User: The target is a DUF6310 domain-containing protein from Cystobacterineae.

Target sequence: MVDPDARTQPEPSGARLGPPAPPLVSGRRRPECEPIPKPHRGGDALHNWCADTFPPNAYPGKDVLVDGKLFDALQVGAPVLWEIKTDRFEAYSVFLQAQVVGDQVEELRREKRVAETCGYGFVVGVSSAAHKIALEQQERLLNIVVTECKR

Starting minibinder: MTEEELEEEELKEDIRQKLIFKGLLKGIQQSPEYKEFMNDPETQKLIENPTEKNVRKLFNKLKKIAKKLLKDDPEKLKDAIQYIEIKELNQ

Computed backbone of the complex, before any changes:
Amino acid sequence: MVDPDARTQPEPSGARLGPPAPPLVSGRRRPECEPIPKPHRGGDALHNWCADTFPPNAYPGKDVLVDGKLFDALQVGAPVLWEIKTDRFEAYSVFLQAQVVGDQVEELRREKRVAETCGYGFVVGVSSAAHKIALEQQERLLNIVVTECKR
Amino acid sequence: MTEEELEEEELKEDIRQKLIFKGLLKGIQQSPEYKEFMNDPETQKLIENPTEKNVRKLFNKLKKIAKKLLKDDPEKLKDAIQYIEIKELNQ
Repeated sequence: MVDPDARTQPEPSGARLGPPAPPLVSGRRRPECEPIPKPHRGGDALHNWCADTFPPNAYPGKDVLVDGKLFDALQVGAPVLWEIKTDRFEAYSVFLQAQVVGDQVEELRREKRVAETCGYGFVVGVSSAAHKIALEQQERLLNIVVTECKR
Repeated sequence: MTEEELEEEELKEDIRQKLIFKGLLKGIQQSPEYKEFMNDPETQKLIENPTEKNVRKLFNKLKKIAKKLLKDDPEKLKDAIQYIEIKELNQ
């Protein structure tokens, strides 16, 4: 007696098995580059769940302070810092999209510099392909993945 | 500076940056209402003690400024309010 398996599940958001490996960075990690876990600040429950789940975060429930800058997660098993954006980007007007992307690119450039100066990789998680494309059009060097952590 | 002091100063600086209007909304920053808000000692007091309640007060005041300045342009007002709310939620 054989019953066919008729279950159909939506394909889950693609959590990659890790971001691309960061470049090998030589040298000693300076004391200011030590990752310091801090309770999540400023994010709502969806944002924080995404930051804990998708990378996944080595310090669940916590941001990571590196050289005076808070990041949303440190990836389990790799020296990669994450910033998570959960914007419903497609719902913004064209005007708001431009404003938000401009602000985000400025912030992300600074965060990328801090992370890489300290020997970490840096990955940005966004909730949609449209948001990824908009950021990449303004800053091609960002490593951006789609989490599909939807609002 | 201690680790705790560094985190506190980062939070205060993050709030200060989020109160700045940039890009397409820079005109609000040039207004007397915005300048009065930023020069108000109460604003600085709220930034220096950034509880959830005090941060909400800051962003509510900013939304009031936007409502006053953009009352005759409802689509731009909608965008400005949404932008301020995005800044408050740190998304």

Model: Neither this binder nor any variant has been made or tested, so all structures and binding effects here are predictions.

User: What do Asp79Ser and Leu89Tyr do in the binder's helix 6? Asp79 hydrogen-bonds to the target's Ser93 and rests against Phe95, while Leu89 grazes its Gly42 and Gly43.

Model: Predicted binding is weaker, so the starting design remains the current lead. Ser79 keeps the aspartate's partners, and Tyr89 only brushes the target's Gly42. The contacts don't explain the loss.

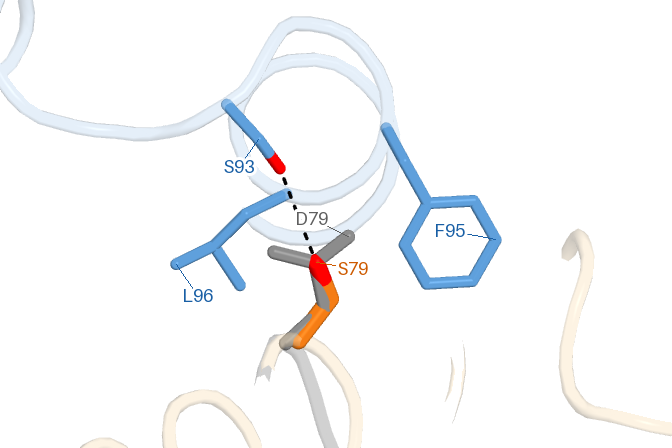
Asp79Ser near target Ser93, Phe95 and Leu96, with the old side chain gray, the new one orange and target residues blue. Only one of the repeated predictions is pictured each time, with dashes for its possible hydrogen bonds; the text follows the consensus of the predictions, so the two can differ.

User: What about Leu24Pro, Gln29Ser and Gln91Arg? Loop residue Leu24 touches the target's Phe95 and makes a backbone hydrogen bond to Gln99. Gln29 has no lasting contact, and Gln91 hydrogen-bonds to the target's Arg151.

Model: They bring a predicted gain, and this variant becomes the current lead. Pro24 keeps the packing without the hydrogen bond, Ser29 stays clear, and Arg91 lies near the target's like-charged Arg41. The binder's Glu10 now packs against target Lys69 and Leu70, which may help, but no single change can be credited.

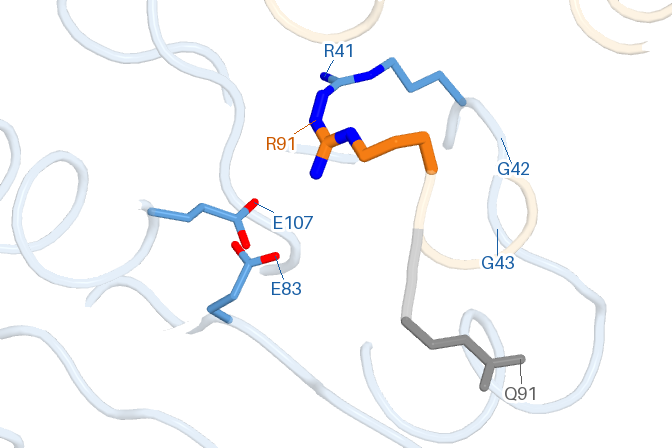
Gln91Arg near target Arg41, Gly42, Gly43 and Glu107, with the old binder overlaid on the new pose.

User: Glu7, in helix 1, lies against the target's Lys38. How does Glu7Leu fare?

Model: Predicted binding is about the same, and the change is not kept. Leu7 touches the target's Lys38 and Leu70, while the binder's Glu4 forms a salt bridge with Lys38. Greasy contact and a neighboring acid may make up for the missing glutamate.

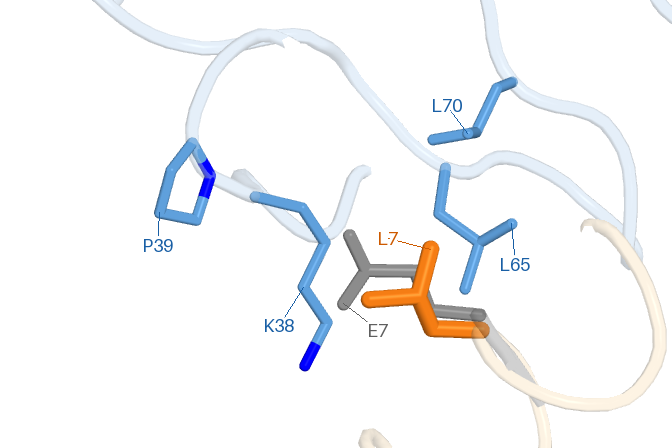
Glu7Leu beside target Lys38, Leu65 and Leu70.

User: And Glu10Asp with Leu11Val? Glu10 forms salt bridges with the target's Arg41 and Lys69 and packs along Gly68 to Leu70. Leu11 leans on that same arginine.

Model: The pair gives stronger predicted binding and joins the current lead. Asp10 keeps the bridge to target Lys69 and hydrogen-bonds to the backbone of Leu70. Val11 still touches target Arg41, and the binder's Glu7 regains a bridge to Lys38. Shorter side chains may seat helix 1 more snugly.

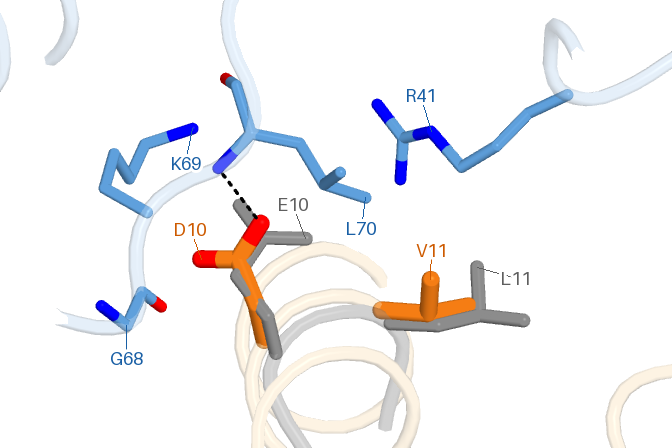
Glu10Asp and Leu11Val with target Arg41, Gly68, Lys69 and Leu70.

User: Consider Val11Asp, Gln82Trp and Ile86Met. Val11 meets the target's Arg41. In helix 6, Gln82 touches target Leu96, and Ile86 packs against Tyr92, Leu96 and Val100.

Model: The result is a predicted loss, so none is kept. Asp11 gains a salt bridge to target Arg41, but Trp82 moves to the target's Ala91 and Tyr92, and Met86 to its Asp87 and Tyr92. Leaving the hydrophobic Leu96 and Val100 may cost more than the bridge returns.

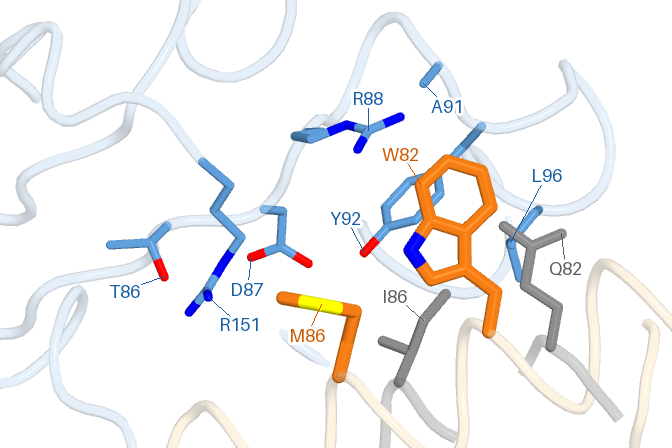
Ile86Met and Gln82Trp near target Asp87, Ala91, Tyr92 and Leu96.

User: What happens with Leu6Arg, Glu7Gln and Asp79His? Leu6 skims the target's Leu65 and Gly68, Glu7 pairs with its Lys38 and touches Leu70, and Asp79 rests on its Phe95.

Model: Predicted binding is much weaker, and the current lead stands. Arg6 bridges to target Asp67, Gln7 loses Lys38, and His79 stays on Phe95. The binder's Asp10 loses its hold on target Gly68 and the Leu70 backbone. Helix 1 may be displaced, though any of the changes could be responsible.

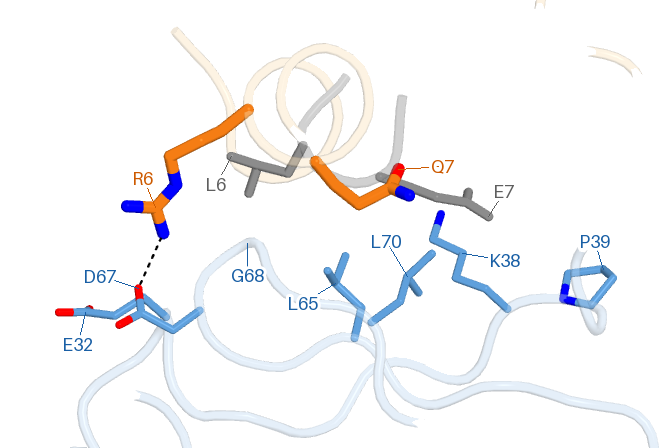
Glu7Gln and Leu6Arg among target Lys38, Leu65, Asp67, Gly68 and Leu70.

User: What if Asp10Glu restores the original residue? Asp10 touches the target's Gly68, pairs with Lys69 and bonds to the Leu70 backbone.

Model: That weakens predicted binding, so Asp10 stays. Glu10 keeps the polar links but leaves target Gly68, and the binder's Val11 slips off Arg41. With the charge unchanged, the extra length seems to be what fits poorly.

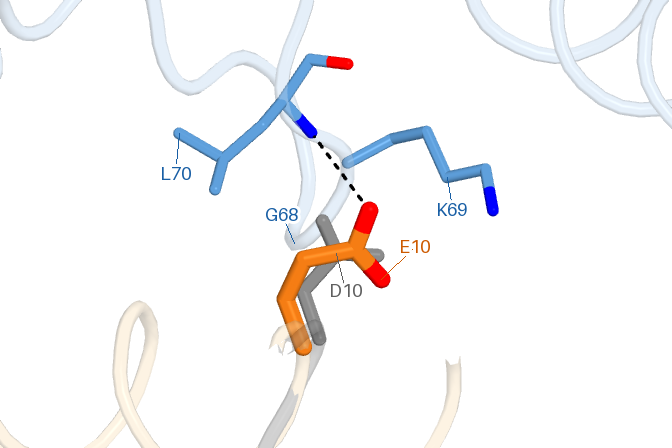
Asp10Glu against target Gly68, Lys69 and Leu70.

User: The binder's last residue, Arg91, now lies against the target's Arg41 and bonds to its backbone. What does Arg91Glu do?

Model: Predicted binding is essentially unchanged, and Arg91 stays. Glu91 bridges to target Arg151 and hydrogen-bonds to Thr86, but sits near the acidic Asp44 and Asp87. Helix 1 also sheds some packing. The tail seems able to find partners with either charge.

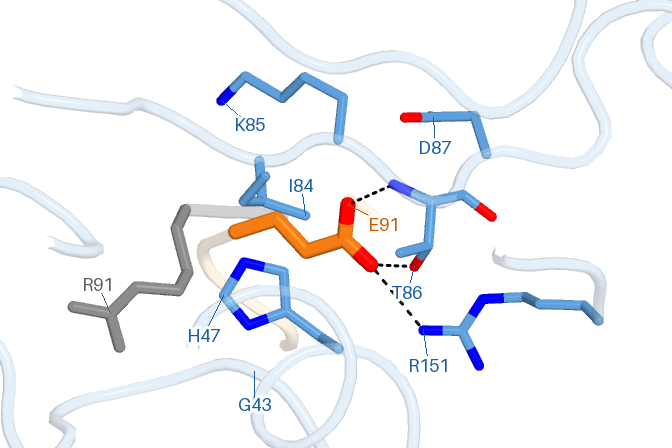
Arg91Glu near target His47, Lys85, Thr86, Asp87 and Arg151.

User: Glu3, early in helix 1, packs against the target's Ile36. How about Glu3Leu?

Model: It causes a large predicted loss and is set aside. Leu3 touches target Ile36 and Glu32, while the binder's Val11 loses Arg41. That hardly explains so big an effect, though an acid near a helix's start can stabilize it.

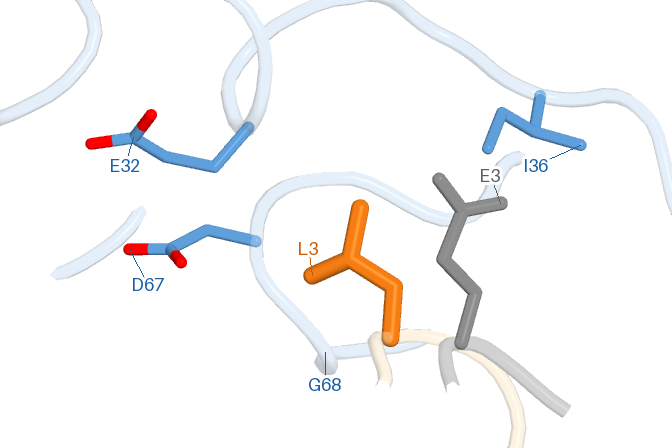
Glu3Leu near target Glu32 and Ile36, with the old binder overlaid on the new pose.

User: And Lys22Phe with Ile86Tyr? Loop residue Lys22 forms a salt bridge with the target's Glu106, and Ile86 sits on its Tyr92, Leu96 and Val100.

Model: Together they make predicted binding far weaker, and neither is kept. Phe22 makes a backbone hydrogen bond to target Gln99 but cannot pair with Glu106. Tyr86 keeps Val100 and bonds to the target's Gln104, leaving Tyr92 and Leu96. Either the lost charge pair or the bulky ring's fit could be the cause.

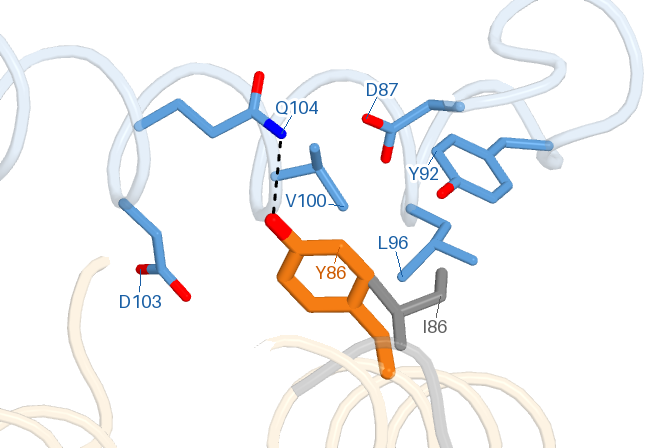
Ile86Tyr with target Tyr92, Leu96, Val100 and Gln104.

User: Asp79 lies against the target's Phe95. What comes of Asp79Asn?

Model: Predicted binding is stronger, and Asn79 enters the current lead. It packs on the same ring, so the contacts don't show why. A neutral amide of similar shape may be easier to bury there than an acid. Neutrality alone may not suffice, since serine and histidine appeared in variants with predicted losses, albeit alongside other changes.

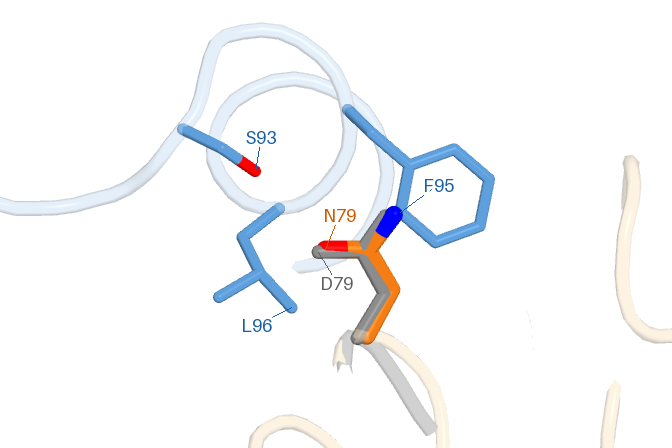
Asp79Asn beside target Ser93, Phe95 and Leu96.

User: What about Ile86Lys, replacing the isoleucine that covers the target's Tyr92, Leu96 and Val100?

Model: There is no clear predicted gain or loss, so Ile86 remains. Lys86 preserves that packing, presumably through its hydrocarbon stem, and adds a salt bridge to target Asp87 and a hydrogen bond to Tyr92. Lost polar links from the binder's Lys87, Asn90 and Arg91 may cancel the benefit.

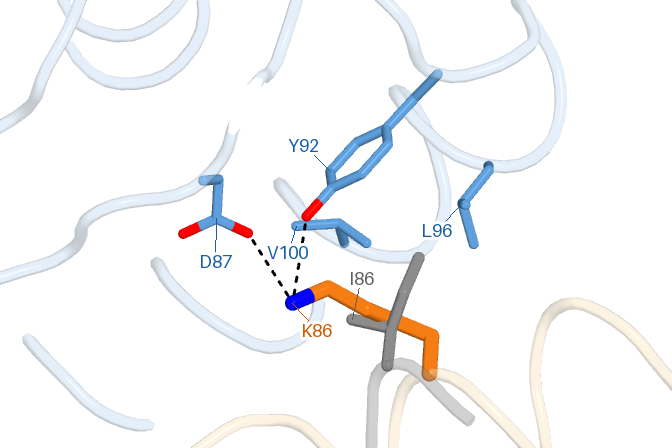
Ile86Lys with target Asp87, Tyr92, Leu96 and Val100.

User: Pro24 touches the target's Phe95 from the binder's loop. How does Pro24Lys compare?

Model: It yields a predicted gain and is carried into the current lead. Lys24 still packs on Phe95, and both it and the binder's Lys22 make backbone hydrogen bonds to target Gln99. Proline lacks a backbone NH and restricts the loop, so replacing it probably helps. The original leucine also bonded to Gln99, so lysine's charge need not be the reason.

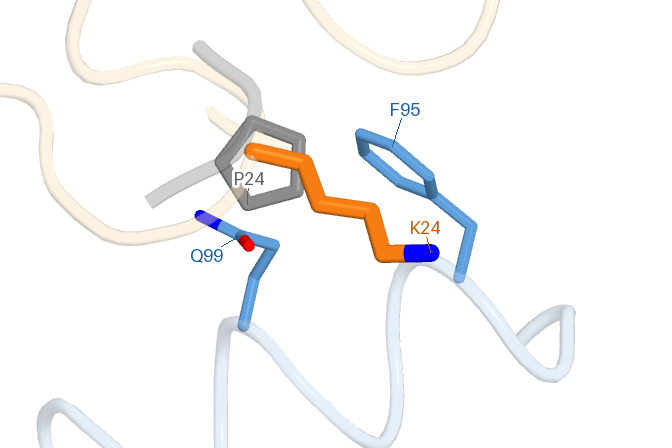
Pro24Lys next to target Phe95 and Gln99.

User: What do Glu7Asp and Gly23Glu do? Glu7 bridges to the target's Lys38 and packs on Leu70, while Gly23 only just reaches its Gln99.

Model: The predicted loss is large, and both are dropped. The complex has no reliable modelled arrangement, so new contacts can't be described. Aspartate may be too short here, or the loop may need glycine's flexibility, but both ideas are speculative.

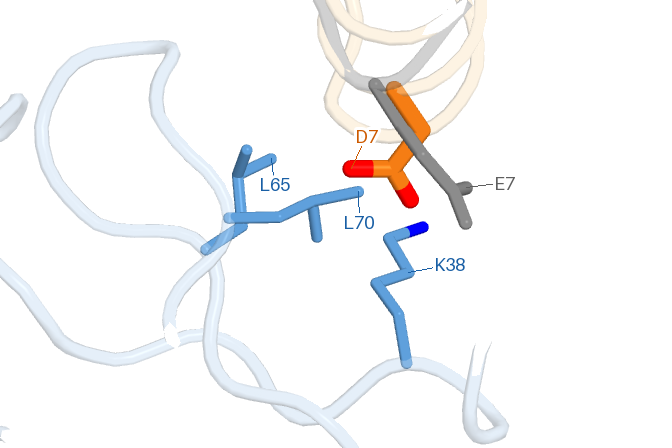
Glu7Asp near target Lys38, Leu65 and Leu70, with the variant overlaid on the earlier design's pose.

User: How about Glu3Arg and Gln82Leu? Glu3 contacts the target's Ile36, and Gln82 its Leu96.

Model: Predicted binding becomes much weaker, leaving the current lead in place. Both new residues keep those partners, while the binder's Asn90 loses its hydrogen bonds to target Asp87 and Tyr92. The contacts explain little. Given the leucine result at position 3, losing Glu3 is a suspect, but Leu82 may contribute.

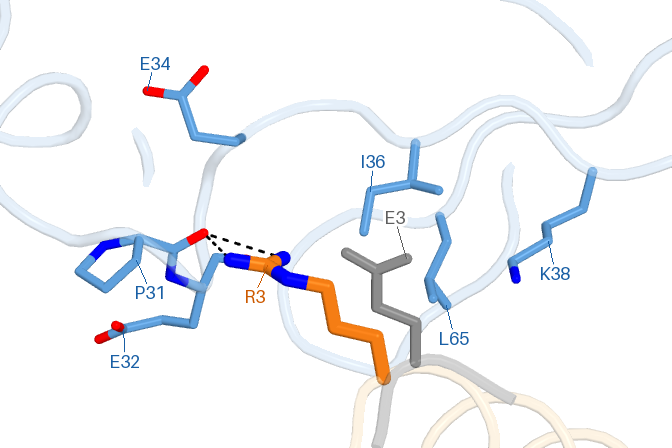
Glu3Arg near target Glu32, Glu34, Ile36 and Lys38.

User: Leu6 makes only glancing contact with the target's Leu65 and Gly68. What does Leu6Lys do?

Model: A large predicted loss follows, and Leu6 stays. Lys6 bridges to target Asp67, but the binder's Glu7 stops packing on Lys38, and Asp10 loses Gly68 and the Leu70 backbone. The Arg6 variant showed the same bridge and the same losses at Asp10, suggesting that a positive charge here pulls helix 1 out of position.

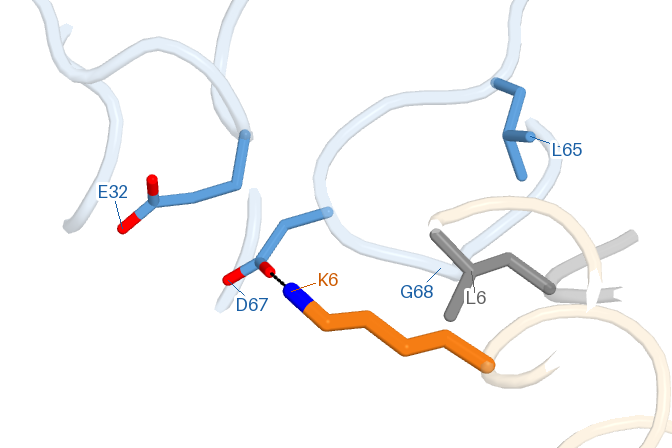
Leu6Lys near target Leu65, Asp67 and Gly68.

User: Which design is best overall?

Model: It is the current lead, which differs from the start by Glu10Asp, Leu11Val, Leu24Lys, Gln29Ser, Asp79Asn and Gln91Arg. Its predicted binding is far stronger than the starting design's, and its interface is modelled with confidence.

Final sequence: MTEEELEEEDVKEDIRQKLIFKGKLKGISQSPEYKEFMNDPETQKLIENPTEKNVRKLFNKLKKIAKKLLKDDPEKLKNAIQYIEIKELNR

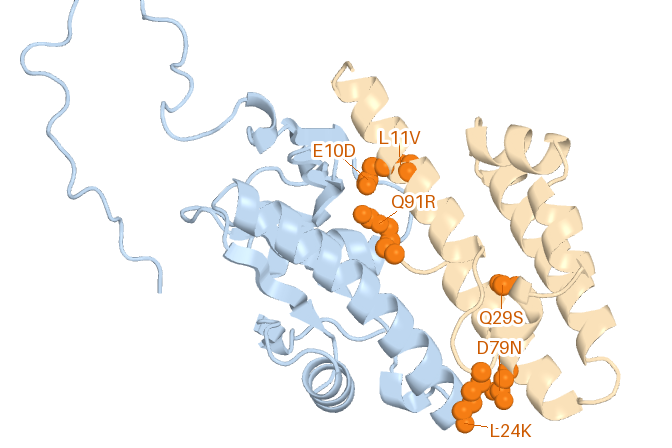
The whole final complex, with the target pale blue, the binder pale orange and side chains that differ from the start as orange spheres.

User: What does this target want from a binder?

Model: Along helix 1, the predictions favor acids facing the target's basic residues: a short Asp10 at Lys69 and the Leu70 backbone, and Asp14 at Arg41, beside the binder's compact Val11. They also favor Glu3 against target Ile36. Position 7, by target Lys38 and Leu70, accepts glutamate or leucine.

Around the target's Phe95, they favor a neutral amide at binder position 79 and packing from Lys24 and Leu25, with the loop backbone free to bond to target Gln99. The binder's Lys22 pairs with target Glu106, and its Tyr83 bonds to Asp103. Position 86 suits isoleucine or lysine, whose hydrocarbon covers target Tyr92, Leu96 and Val100. Position 91 tolerates either charge.

The predictions argue against a positive charge at binder position 6, leucine at 3, a longer acid at 10 and proline at 24. Aromatic rings at 22, 82 and 86 and replacing Gly23 look risky, though they appear only in combinations. Above all, the predictions favor preserving the existing fit over adding a salt bridge that disturbs it.